# Shaping a minibinder for a Paenibacillus chemotaxis protein

A methionine lies near the middle of the binding site, its flexible, oily side chain set among the leucines, isoleucines and valines of a helical surface with charged edges. The target is a methyl-accepting chemotaxis protein from Paenibacillus, and the binder is a 75-residue pair of helices joined by a loop.

Target sequence: MTEVNQHQMPLRHVIDNAEKAIQVAKDAEMAVRHAQIDSNPQKLASSIDQLETAMRTVQQAQSQISMQEIEPNRQVLEQVQDQLTQAQQSLDVVIGNSEQPKQVR

Starting binder: SVRRAERITNRAVGRENDHIASLIRQYRREMRRTGDPRAPRVQELFRQIRRGMRIVIANEPRLVVLLRELERLNQ

Backbone model:
């Protein structure tokens, strides 16, 4: 195993890992929701453990996407990231400034 | 602007992950102190955790769709 394999992977693998991360995160959020409804302490604890695992999977997928931004096809990746950036800025405005009306950029 | 997009995306997801981790620590502390999952503070912590998770979940599918378009265009 070489250091190169730890820093880069094929785009197809990055996409597959992102799809898996989405599913794991959805499953964890649902588990937390169900545990909250039941108010069962053991289910709440296990759902939080599952959520922590999902958070690590999401972080790994995001790191792999960031590594792709250094690869060929930067122009197309830049367009993708710009659209995602716009969505993030809209979410930040809603979450951080929900007490004051603010134009979404 | 790949740098701008990467910076904002990584910061947003990382910020939510850090916030959720902090909320989980607070939830565990409250459960050790009260043992009551119906306490208003515990319920609020769970609402905030779920909100943060929905933000993370919303960002990943958008990237997947766009990355699949990139893969398709490079074929």
């Amino acid at each position: 195993m070489t250091e190169v394999n730890q820093h880069q992977m094929p785009l197809r693998h990055v996409i597959d890992n992102a799809e898996k991360a989405i599913q794991v995160a959805k499953d964890a959020e649902m588990a937390v929701r169900h545990a909250q409804i039941d108010s069962n302490p053991q289910k709440l604890a296990s759902s939080i453990d599952q959520l922590e695992t999902a958070m690590r999977t999401v972080q790994q997928a995001q790191s792999q996407i960031s590594m792709q931004e250094i690869e060929p096809n930067r122009q197309v990746l830049e367009q993708v990231q710009d659209q995602l950036t716009q969505a993030q800025q809209s979410l930040d405005v809603v979450i951080g400034n929900s007490e004051q009306p603010k134009q979404v950029r | 602007s790949v740098r701008r997009a990467e910076r904002i995306t990584n910061r947003a997801v990382g910020r939510e992950n850090d916030h959720i981790a902090s909320l989980i620590r607070q939830y565990r502390r409250e459960m050790r102190r009260t043992g009551d999952p119906r306490a208003p503070r515990v319920q609020e912590l769970f609402r905030q955790i779920r909100r943060g998770m929905r933000i993370v979940i919303a960002n990943e599918p958008r990237l997947v769709v766009l990355l699949r378009e990139l893969e398709r265009l490079n074929q």

Every structure and every change in binding described here is computed, and none is confirmed by measurement. Each candidate is made from, and compared with, the template, meaning the best design so far. Swaps are always in the binder.

## Candidate 1: L66M

Q: In which direction does L66M shift predicted affinity?

A: Neither; affinity is likely unchanged, and the template stays. On helix 2, L66 rests against target V80 and Q83. Methionine finds no lasting partner, while binder M53 gains contact with target M55. The leucine's contacts appear dispensable.

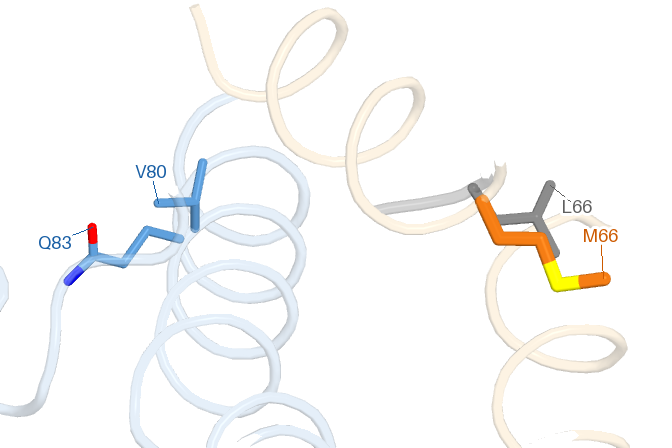
L66M is shown beside target V80 and Q83, with the old side chain gray, the new one orange and target residues blue. Dashes in these pictures mark polar contacts in a single prediction; only those that persist from model to model count as bonds in the text.

## Candidate 2: R68W

Q: Is R68W a help, a hindrance or neither?

A: Neither, by prediction, so arginine stays. Late in helix 2, R68 lies against target I15 and forms a salt bridge with E19. In a shifted pose, tryptophan touches target R12 and I15 and hydrogen-bonds to E19. Its broad ring and NH group may make up for the missing charge.

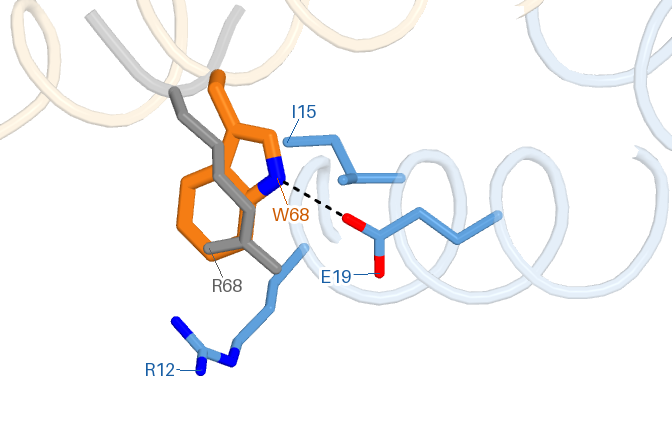
R68W is shown with target R12, I15 and E19, the old binder laid onto the new pose.

## Candidate 3: P61G

Q: Does P61G outperform the template?

A: Yes, by a large predicted margin, and it becomes the template. P61 leans on target I22, which glycine only grazes, and binder I49 gains contact with target L51. These small changes hardly explain the gain. Proline lacks the backbone NH needed for helical hydrogen bonding, so removing it from helix 2 plausibly relieves strain.

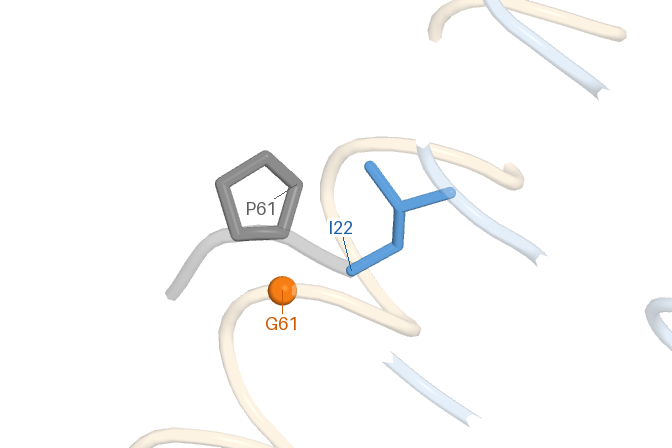
P61G is shown next to target I22.

## Candidate 4: R54H

Q: Which tag fits R54H: better, worse or tie?

A: A predicted tie, and the swap is left behind. Midway along helix 2, R54 forms a salt bridge with target E29. Histidine still touches that glutamate and hydrogen-bonds to it, suggesting that a polar partner is enough here.

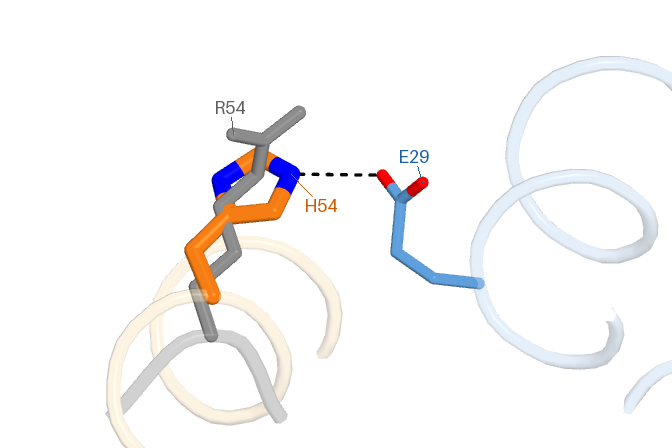
R54H is shown next to target E29.

## Candidate 5: I55F

Q: Which way does I55F move affinity?

A: Neither way, as modelled, and the template holds. Neither isoleucine nor phenylalanine keeps in contact with the target from this helix 2 position, so the larger ring probably has nothing to add to the interface.

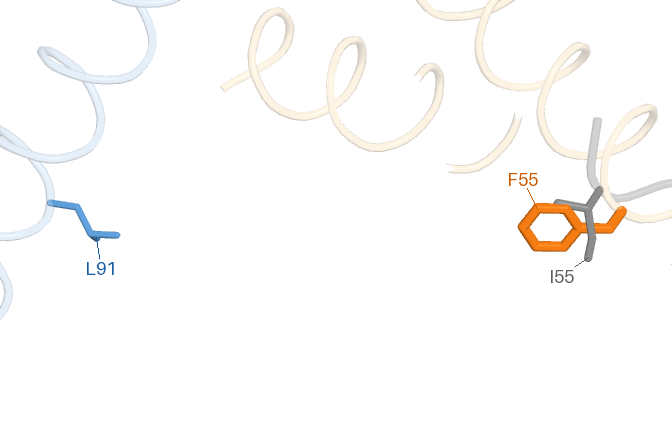
I55F is shown with target L91.

## Candidate 6: A58R

Q: What is your verdict on A58R: help, hindrance or neither?

A: Neither is predicted, and alanine stays. A58, on helix 2, has no lasting target partner, and the much longer arginine finds none either. A charge this far from the target seems to matter little.

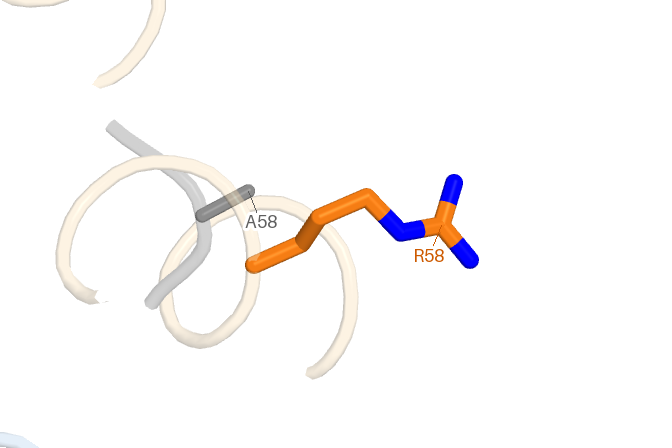
A58R is shown with no target residue close enough to draw.

## Candidate 7: L66Y and L67V

Q: Do L66Y and L67V together outperform the template?

A: No, the designs are predicted to perform alike, and neither swap is kept. On helix 2, L66 only brushes target V80, and tyrosine makes no stable contact. L67 nestles against target L11, I15 and I65, and valine retains the last two. A smaller hydrophobic residue seems tolerable, although new contacts elsewhere, including a hydrogen bond from binder N10 to target Q62, could mask a cost.

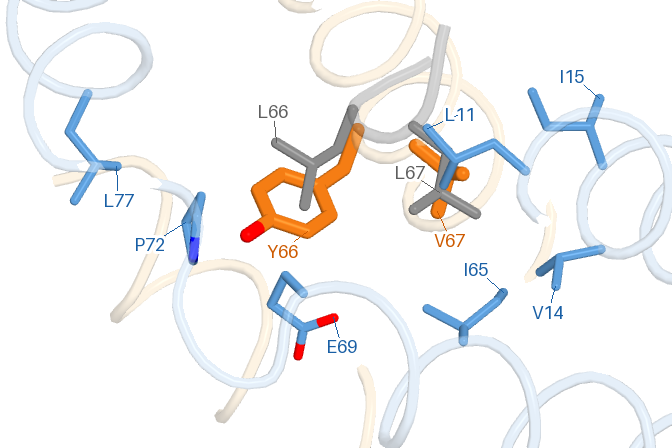
L66Y and L67V are shown with target residues including L11, I15, I65 and L77.

## Candidate 8: L67G and R68W

Q: Is L67G with R68W better, worse or a tie?

A: Worse in predicted binding, so both are dropped. Glycine loses leucine's contact with target I65 and only skims L11 and I15, while binder E71 also leaves target I15. Tryptophan keeps target I15 and trades the E19 salt bridge for a hydrogen bond. Since R68W alone ties on the earlier template, L67G is the likelier cause, perhaps by leaving a hydrophobic patch uncovered and loosening the helix.

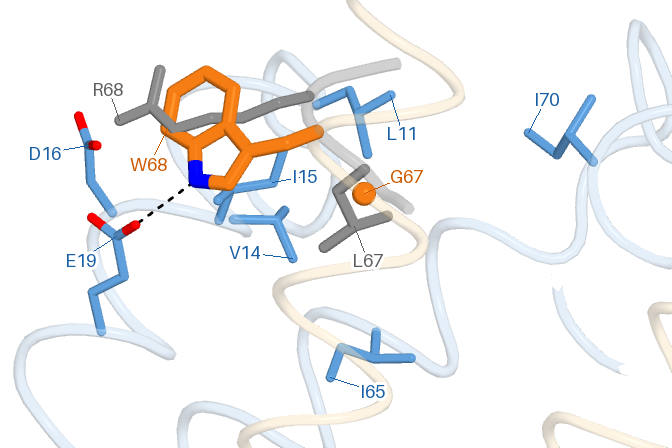
L67G and R68W are shown with target residues including L11, I15, E19 and I65.

## Candidate 9: R68Y

Q: In which direction does R68Y shift affinity?

A: Neither; predicted affinity is about the same, and R68 remains. Like arginine, tyrosine lies against target I15, but it meets E19 with a hydrogen bond in place of a salt bridge. Arginine, tryptophan and tyrosine all combine a nonpolar surface with a hydrogen-bond donor, which may be what this position needs.

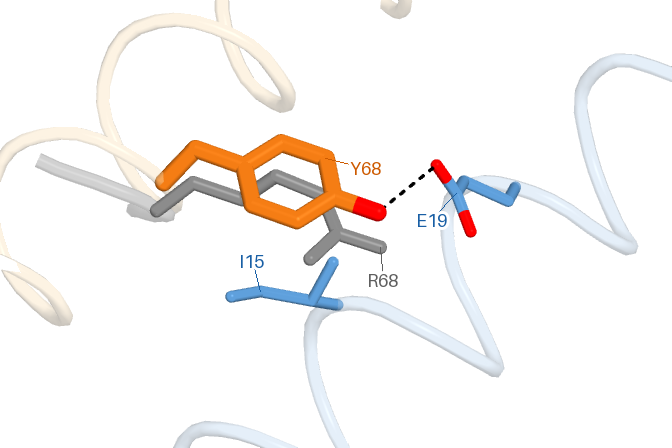
R68Y is shown beside target I15 and E19.

## Candidate 10: R28V

Q: Does R28V help, hinder or do neither?

A: It is predicted to hinder binding, so the template stands. Near the end of helix 1, R28 forms salt bridges with target D49 and E52. Short, uncharged valine reaches neither, and binder I24 moves from target I48 to L51. Losing the charge pairing at this acidic patch is the most likely cause.

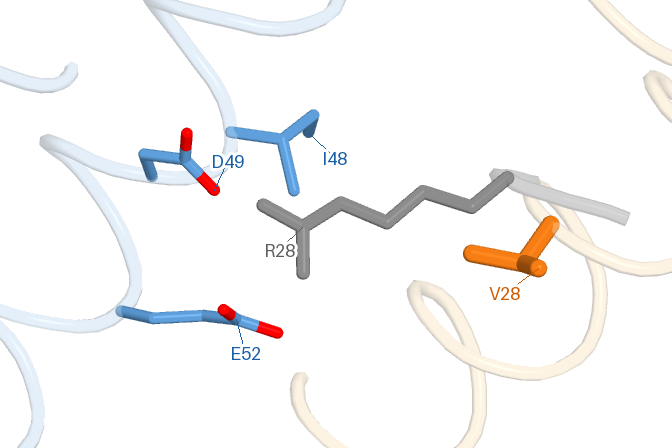
R28V is shown with target I48, D49 and E52.

## Candidate 11: V2M

Q: Does V2M beat the template?

A: No, their computed binding is similar, and valine stays. At the start of helix 1, V2 touches target L77, whereas methionine only grazes target E78 and D82. This tip of the binder probably contributes little with either residue.

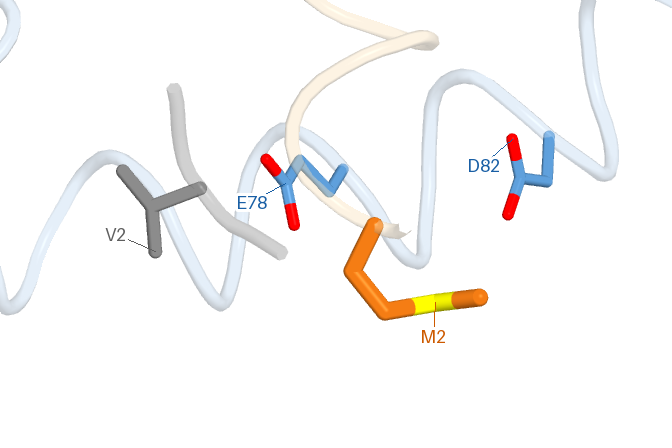
V2M is shown with target E78 and D82, the old binder laid onto the new pose.

## Candidate 12: I49F

Q: How would you tag I49F: better, worse or tie?

A: Tie, by prediction, and the swap is not carried forward. On helix 2, I49 touches target L51, and phenylalanine also reaches I48. However, binder Q43 loses its hydrogen bond to target Q36. The extra hydrophobic contact may be offset by such losses.

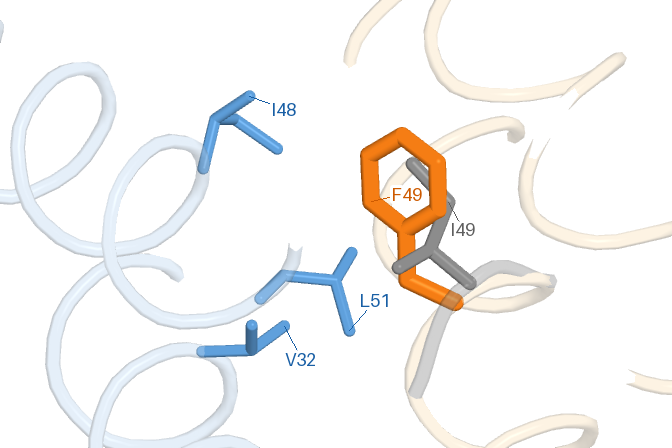
I49F is shown with target V32, I48 and L51, the old binder laid onto the new pose.

## Candidate 13: N17L

Q: Which way does N17L move affinity?

A: Upward; affinity is predicted to rise, and this becomes the template. In the middle of helix 1, N17 only brushes target M55 and Q59. Leucine settles against both and reaches target V58, while binder R3 gains a salt bridge with target E71. A nonpolar side chain plausibly suits the methionine and valine better than an amide, which is costly to remove from water.

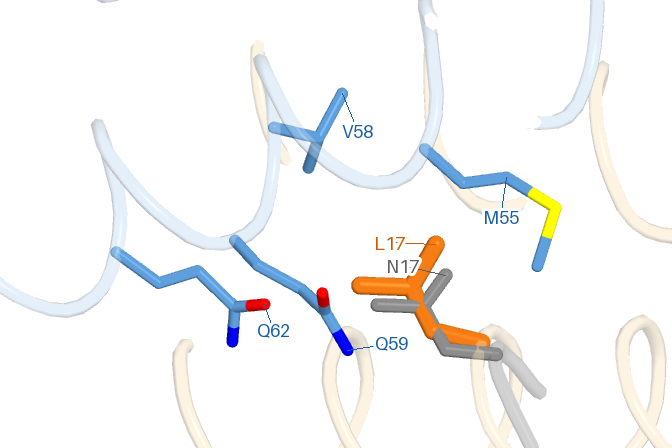
N17L is shown with target M55, V58, Q59 and Q62.

## Candidate 14: V13R and I24Y

Q: Are V13R and I24Y together a help, a hindrance or neither?

A: A large predicted hindrance, and both are discarded. On helix 1, arginine keeps valine's contact with target Q62. Tyrosine keeps isoleucine's contacts with target I48 and E52 and adds a hydrogen bond to E52, but binder R28 loses its salt bridge to target D49. The bulkier residues may crowd the interface, though neither is tested alone and the contacts do not fully explain so large a drop.

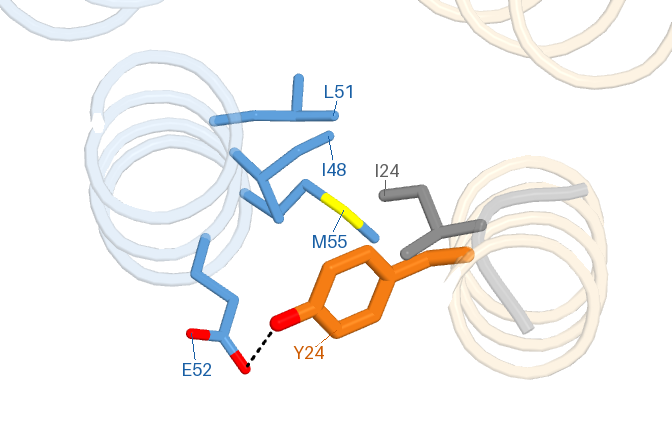
I24Y is shown with target I48, L51, E52 and M55.

## Candidate 15: E6I and F46L

Q: Do E6I and F46L together outperform the template?

A: Yes, predicted binding improves, and both enter the template. On helix 1, E6 touches target I70, while isoleucine skims target I65 and E69. On helix 2, leucine keeps phenylalanine's contacts with target Q36 and L44 but gives up I48. Binder R7 now meets target E69, and binder N10 hydrogen-bonds to the backbone of target Q62, though binder R3 loses its salt bridge. Removing a negative charge near target E69 may help, but neither swap can be credited alone.

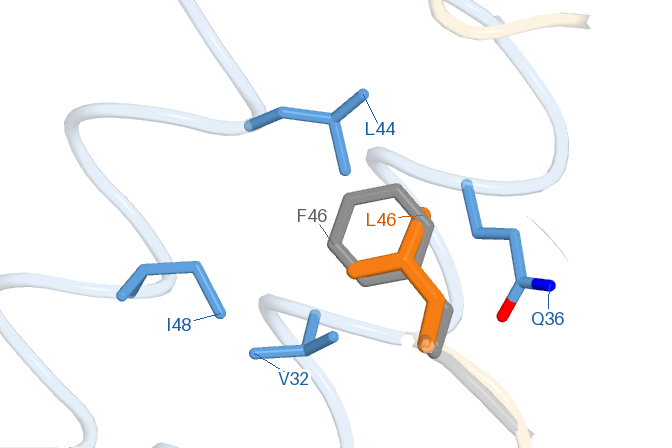
F46L is shown with target V32, Q36, L44 and I48, the old binder laid onto the new pose.

## Candidate 16: I20V

Q: In which direction does I20V shift affinity?

A: Neither; modelled affinity stays about level, and isoleucine remains. Both residues rest against target M55 from helix 1. Binder I49 loses contact with target L51, but the shorter branched side chain appears to cover the methionine adequately.

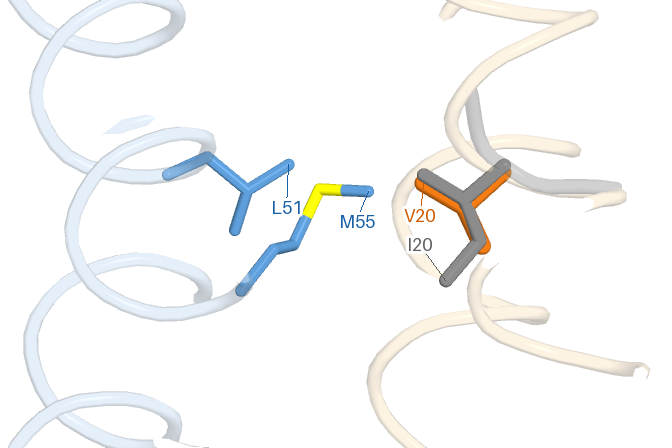
I20V is shown with target L51 and M55, the old binder laid onto the new pose.

## Candidate 17: E60L and E71R

Q: What is your verdict on E60L with E71R: help, hindrance or neither?

A: Neither, as computed, so the template is unchanged. On helix 2, E60 touches target I22, and leucine adds A21 and V58. Arginine at binder position 71 keeps contact with target L11 and I15 but loses glutamate's salt bridge to R12. A gain and a loss may cancel, or both may be small.

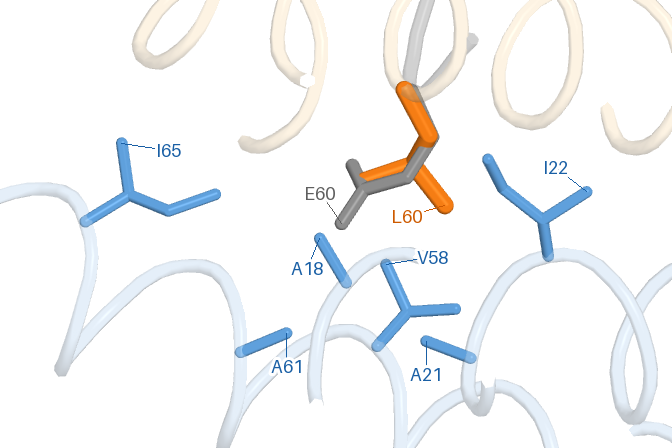
E60L is shown with target residues including A21, I22 and V58.

## What the predictions favor

The best design is candidate 15, which carries E6I, N17L, F46L and P61G. It is predicted to bind far better than the start, and its interface is modelled with confidence.

Final binder: SVRRAIRITNRAVGRELDHIASLIRQYRREMRRTGDPRAPRVQELLRQIRRGMRIVIANEGRLVVLLRELERLNQ

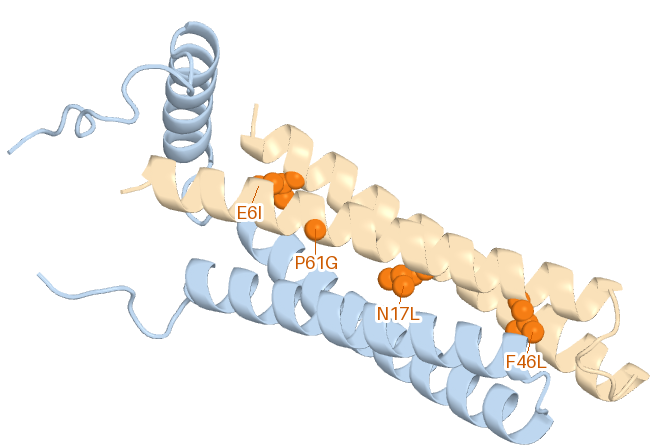
The final complex is shown with the target pale blue, the binder pale orange and side chains that differ from the start as orange spheres.

The predictions favor a binder that covers the target's hydrophobic stripe. Binder L17 and I20 meet target M55, binder I24 and I49 meet target I48, and binder L67 lies against target I15 and I65. Medium-sized aliphatic side chains suit these positions, with valine tolerated at 20 and 67 and phenylalanine at 49. Binder I6 and L46 are favored as a pair.

At the edges, the predictions favor arginine at binder position 28, facing target D49 and E52. Binder positions 54 and 68 are more forgiving, accepting other hydrogen-bonding partners for target E29 and E19. The swaps tried at binder positions 2, 55, 58 and 66 make little predicted difference.

The binder features to avoid, on these predictions, are proline at 61 within helix 2, a short nonpolar residue at 28, probably glycine at 67, and the bulky combination of arginine at 13 with tyrosine at 24.